Target, a proteasome assembly chaperone (PAC2) family protein from a Chloroflexota bacterium: MSALTFHDRPELRDPVMVLAFLGWNDAAESASGVIRYLRRKARTERLAEIDPDEFFVFTEDRPHVRLRDSRTREIRWPLTDFTPARFEGAERDFILGLGTEPHLRWKAFSAHVAEVALELGVSEIITVGGLLADTPHTRPVPVSGSAHPLERMQELGFEPSSYQGPTGIVGAIGDMCREQDIAHVGLWASVPHYVSGGQNPRATQALLTQLNEIYALGLDLSDLEGRARRYDAQVAEALKDNSEMREYVQKLEASAEPSDEGAGAAAEATPERLSSTDALKEIDRMLRGDEEETA

Starting minibinder, 79 residues: MKELKKLLAELIDYLIEKSDPEMQAALKRLKRAVKKSESYSFLFRVFFFLYRIAMSNGTDSRAIKSLLKMIQEVMRKQQ

Binder helix 2 lies against a target helix bearing Leu280, Ile283 and Met286. Helix 3 runs through the site, meeting target Glu244, Tyr248, Leu132 and Leu274, while helix 4 reaches target loops around Trp24 and Ser196. All structures and binding outcomes here are computed predictions, with no assay behind them.

## Mutant 1: E38M, F48L

E38M with F48L is expected to lower affinity sharply against the reference, the best design so far and initially the starting one. Binder Glu38 only grazes target Glu244, but Phe48 rests on target Leu132, Ala133, Asp134 and His193. Losing that ring is the likelier cause, though the replacements are not separated and the mutant has no reliable pose.

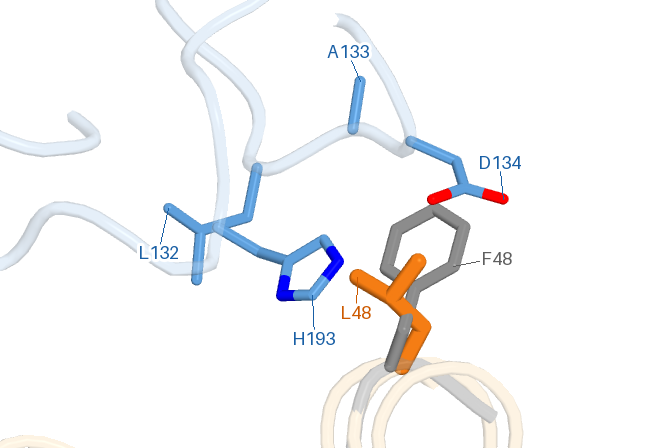
F48L beside target Leu132 and His193, with the old side chain gray, the new one orange and target residues blue. The close-ups each come from a single predicted structure, whose polar contacts are dashed; the text goes by what most predictions agree on, which may be fewer bonds.

## Mutant 2: K65L, E73M

After K65L and E73M, the binder shows a large predicted loss in affinity. In helix 4, Lys65 lies against target Trp24 and Glu73 brushes target Gly197. Both charges give way to hydrophobic groups, but without a trustworthy pose these sparse contacts do not explain the loss.

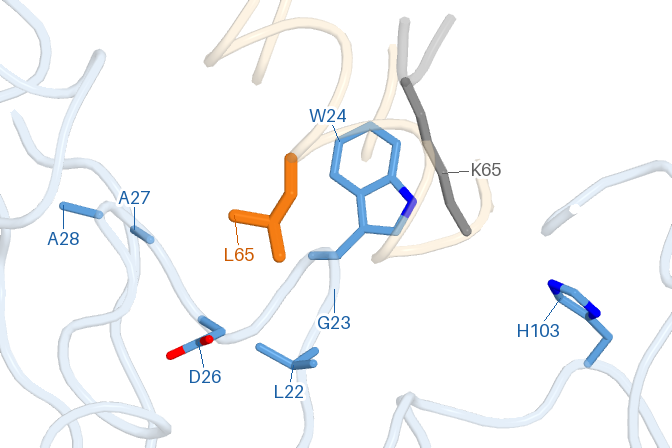
K65L, overlaid on the reference pose, near target Trp24 and His103.

## Mutant 3: R45Y

If R45Y is made, the binder is predicted to bind far worse. Binder Arg45 leans on target Tyr248, whereas the tyrosine cannot be placed with confidence. A rigid, neutral ring may be a poor substitute for a flexible cation near target Glu282 and Glu293.

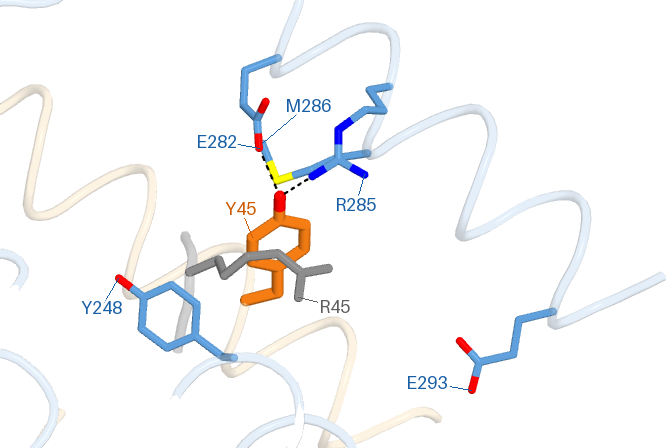
R45Y with target Tyr248, Met286 and Glu293.

## Mutant 4: V46I, R62H

With V46I and R62H, the binder's modelled hold is much weaker and its pose uncertain. Binder Val46 hardly reaches target Met286, while Arg62 in helix 4 hydrogen-bonds with target Thr59 and Glu60. The shorter histidine may miss that loop, although added bulk at 46 could also contribute.

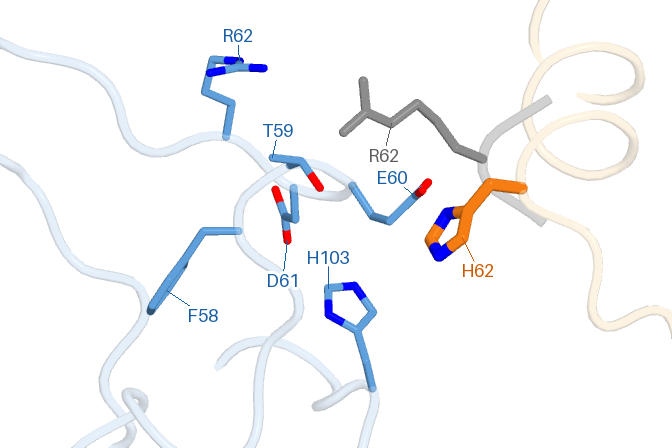
R62H beside target Thr59 and Glu60.

## Mutant 5: F42Y, I53V

The modelled interface after F42Y and I53V is plausibly less stable. In helix 3, Phe42 covers target Met286 and Asp290, and Ile53 meets target Leu274. No dependable pose shows whether the added hydroxyl or the shorter aliphatic chain is responsible.

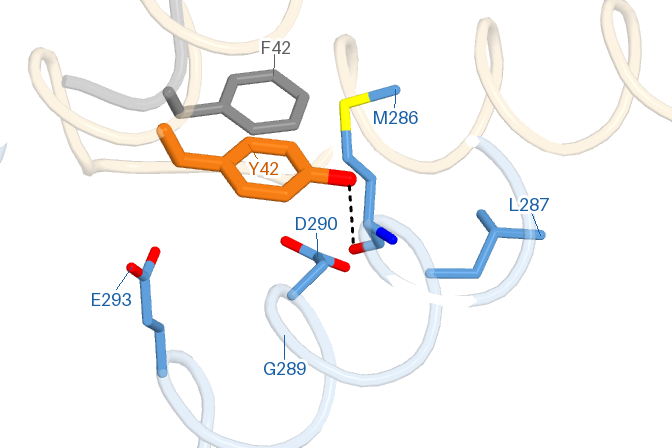
F42Y near target Met286 and Asp290.

## Mutant 6: M55L

M55L versus the reference: predicted to be much weaker. Binder Met55, late in helix 3, lies on target Trp24. Branched leucine may follow the indole surface less well than flexible methionine, though the mutant's placement is unresolved.

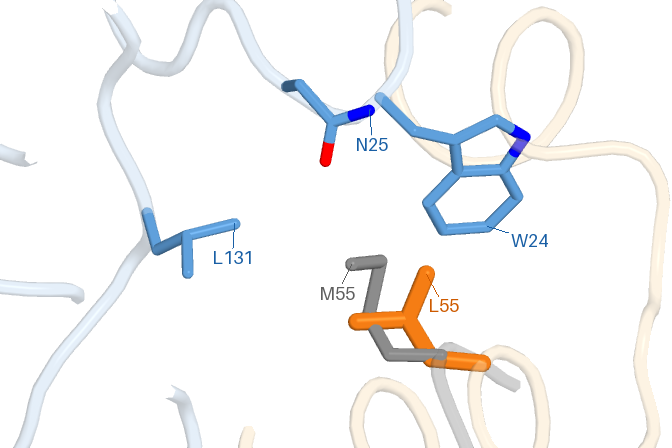
M55L, overlaid on the reference pose, by target Trp24 and Leu131.

## Mutant 7: L30A, S37G

L30A with S37G is expected to reduce affinity greatly. Leu30 in helix 2 contacts target Ile283 and Met286, and binder Ser37 skims target Asp290. Alanine may leave the hydrophobic patch uncovered and glycine may loosen its loop, but no reliable pose supports either reading.

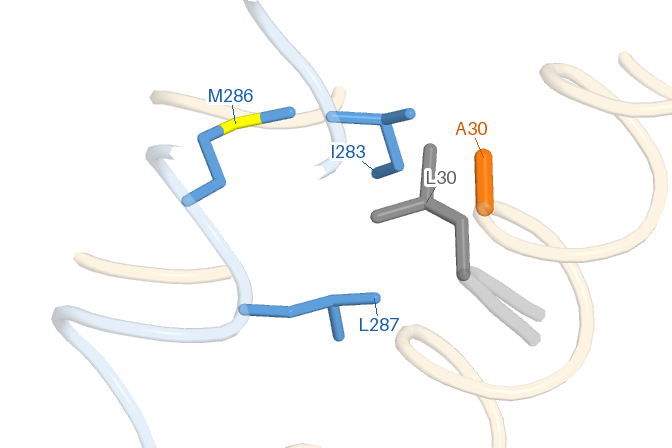
L30A facing target Ile283, Met286 and Leu287.

## Mutant 8: S41V, F42W

After S41V and F42W, the binder shows a predicted gain in affinity. Binder Val41 gives up serine's hydrogen bonding to target Glu244, still touches that residue and Tyr248, and adds Met245. Binder Trp42 stays on target Met286 and Asp290 and adds a hydrogen bond to the Met286 backbone, which phenylalanine's ring cannot donate. Either replacement could account for the gain.

Elsewhere, binder Arg52 pairs with target Glu272, while binder Tyr51 and Lys65 leave target Trp24. This mutant becomes the reference.

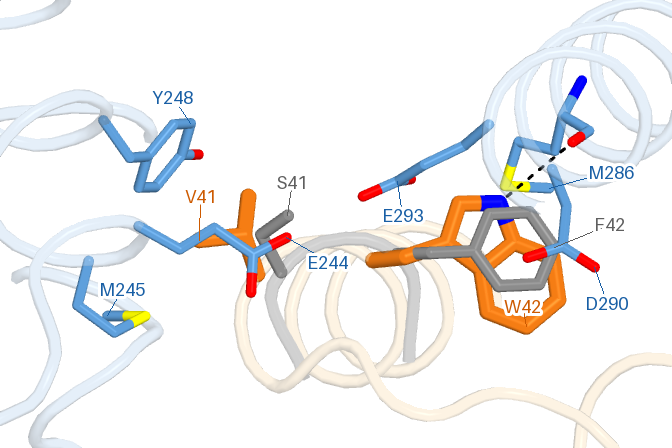
S41V and F42W against target Glu244, Met245, Tyr248 and Met286.

## Mutant 9: V41R, M55D

With V41R and M55D, the binder is predicted to bind far worse, and no clear pose emerges. Both put charge where nonpolar binder residues sit, Val41 against target Met245 and Tyr248, and Met55 against target Trp24. Stripping water from either charge is probably costly.

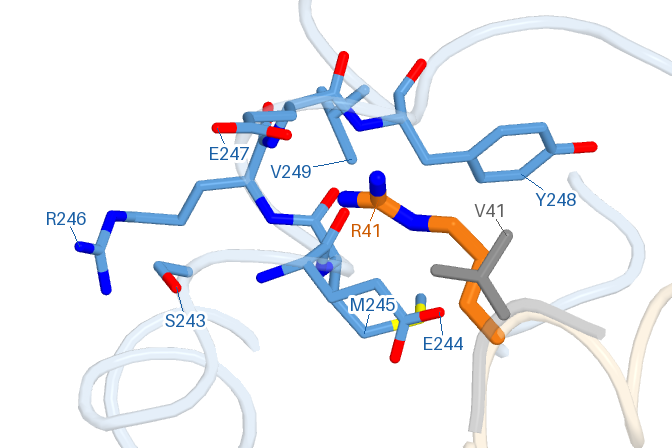
V41R, overlaid on the reference pose, near target Glu244, Met245 and Tyr248.

## Mutant 10: A26P, W42R

In the A26P, W42R mutant, the computed hold is weaker. Binder Arg42 forms a salt bridge with target Glu293 but abandons Met286. Binder Pro26 keeps target Ile283 and adds Leu280, which binder Glu22 releases. Proline strain in helix 2 or the missing indole may outweigh the new charge pair.

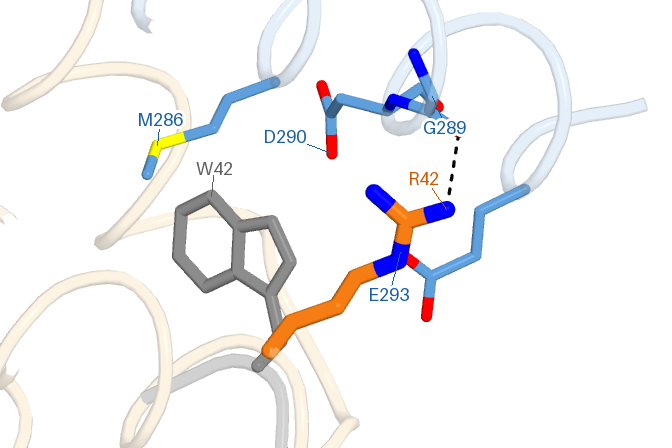
W42R with target Met286, Gly289 and Glu293.

## Mutant 11: F49I

The modelled interface after F49I is plausibly more stable. In the middle of helix 3, Ile49 retains target Glu282 and Met286 but drops Leu274, Ala279 and Ile283. Helix 2 also sheds some contacts. However, binder Arg45 now reaches target Met286, binder Arg52 bridges to target Glu282, and binder Tyr51 regains target Trp24. The smaller side chain may let its neighbours settle, and F49I is carried forward.

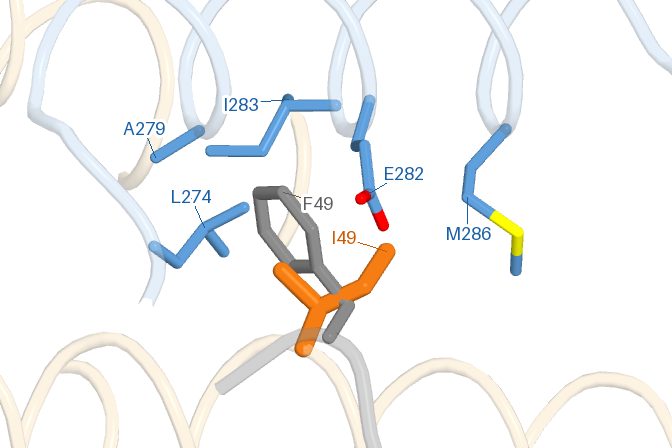
F49I among target Leu274, Glu282, Ile283 and Met286.

## Mutant 12: A33M, I53T

A33M with I53T versus the reference: far weaker by prediction, with no credible pose. Binder Ala33 scarcely meets target Leu287, and Ile53 now sits on target Ala279. Methionine may crowd the first site, or polar threonine may suit the second poorly.

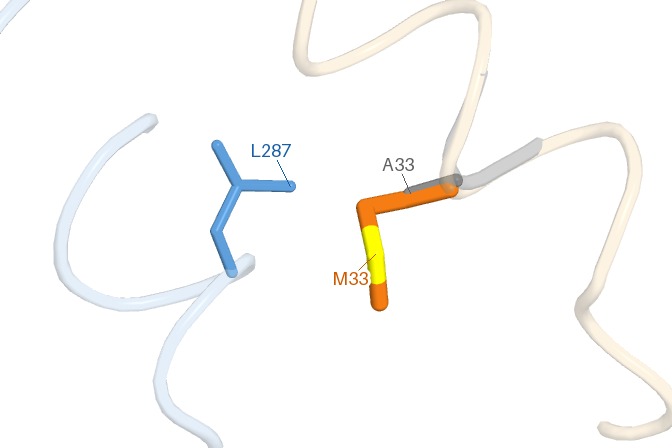
A33M, overlaid on the reference pose, beside target Leu287.

## Mutant 13: F47M, Q79N

F47M with Q79N is expected to lower affinity. Binder Met47 settles on target His193, which phenylalanine only brushes. At the binder's C-terminus, Gln79 hydrogen-bonds to the target Tyr194 backbone and touches Ala238 and Leu239. The shorter asparagine loses these contacts, which may explain the decline.

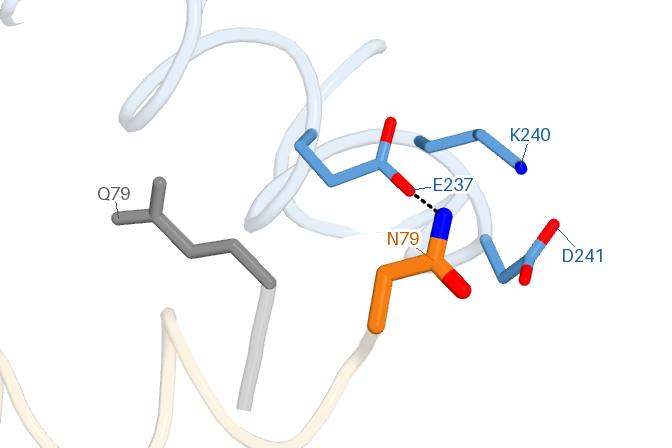
Q79N, with the old binder overlaid on the new pose, near target Glu237, Lys240 and Asp241.

## Mutant 14: F48Y, I49L

After F48Y and I49L, the binder shows a computed gain in affinity. Binder Tyr48 preserves the ring's contacts with target Leu132, Ala133, Asp134 and His193. Binder Leu49 keeps target Glu282 and trades Met286 for Ile283, which binder Leu27 also regains. A closer hydrophobic fit there may help, although neither replacement is tested alone. Both enter the reference.

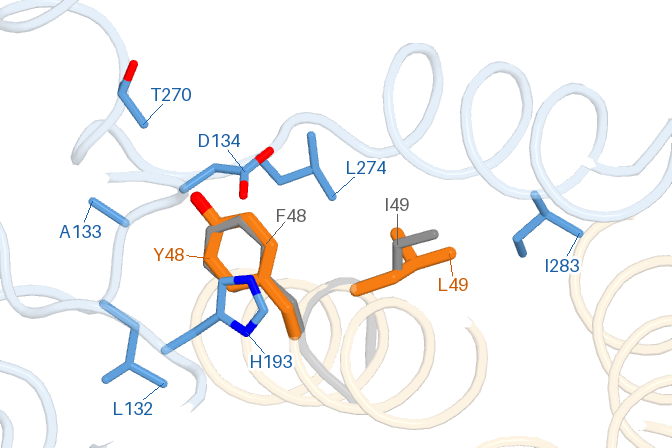
F48Y and I49L with target Leu132, His193 and Ile283.

## Mutant 15: L68M, R76F

If L68M and R76F are made, the binder is predicted to bind about equally well. In helix 4, position 68 moves from target Trp24 to Leu132 and Ser196, and position 76 from target Gly197 to Gln234, Val235 and Ala238. Hydrogen bonds lost by binder Gln72 and Gln79 may offset the new packing. The reference stands.

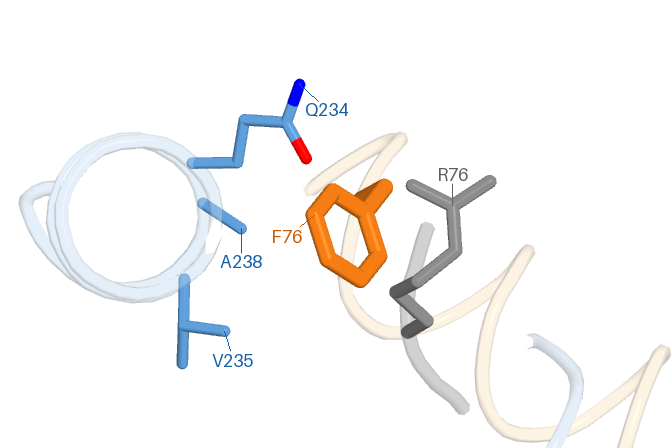
R76F, with the old binder overlaid on the new pose, by target Gln234, Val235 and Ala238.

## Mutant 16: S56G

In the S56G mutant, the predicted hold is weaker. Ser56, at the end of helix 3, hydrogen-bonds to the target Leu274 backbone. Glycine has no hydroxyl and only grazes that loop, and binder Arg52 loses its bridge to target Glu282. The serine probably anchors this end of the helix.

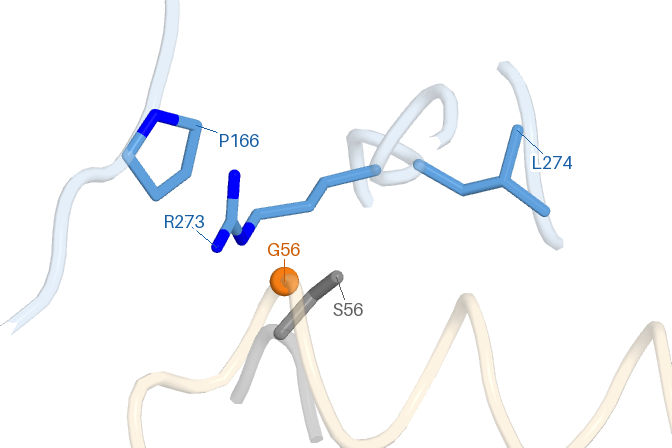
S56G near target Pro166, Arg273 and Leu274.

## Mutant 17: R45K, R76E

The modelled interface after R45K and R76E is plausibly less stable. Binder Lys45 still lies on target Tyr248 and Met286 but lacks arginine's salt bridge to Glu293, perhaps through shorter reach. Binder Glu76 loses target Gly197, so either replacement may be responsible.

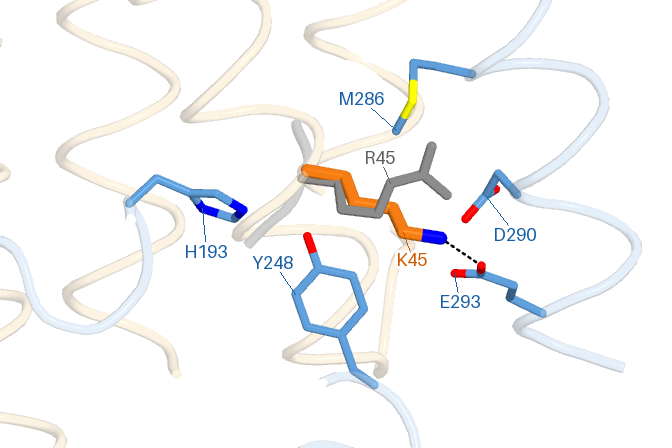
R45K with target Tyr248, Met286 and Glu293.

## Final design

The best design is mutant 14, carrying S41V, F42W, F48Y and leucine in place of Phe49. It is predicted to bind far better than the start, with a confidently modelled interface.

Final sequence: MKELKKLLAELIDYLIEKSDPEMQAALKRLKRAVKKSESYVWLFRVFYLLYRIAMSNGTDSRAIKSLLKMIQEVMRKQQ

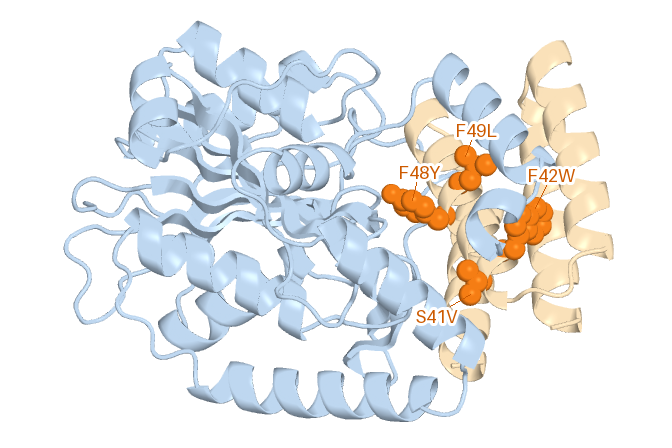
The final complex, with the target pale blue, the binder pale orange and side chains that differ from the start as orange spheres.

## What this target wants

The predictions favor an interface carried by binder helix 3. Single replacements support arginine at 45 beside target Tyr248 and Glu293, an aliphatic residue rather than phenylalanine at 49, methionine at 55 on target Trp24, and serine at 56 for the target Leu274 backbone.

Paired replacements suggest, less firmly, valine at 41, tryptophan at 42, an aromatic ring at 48 and isoleucine at 53. Binder Leu30 adds hydrophobic cover for target Ile283, while binder Arg62 and Gln79 offer long polar side chains to target loops.

The predictions disfavor charge at 41, 42 or 55, proline in helix 2, and shortening side chains that reach the target's backbone or acidic groups.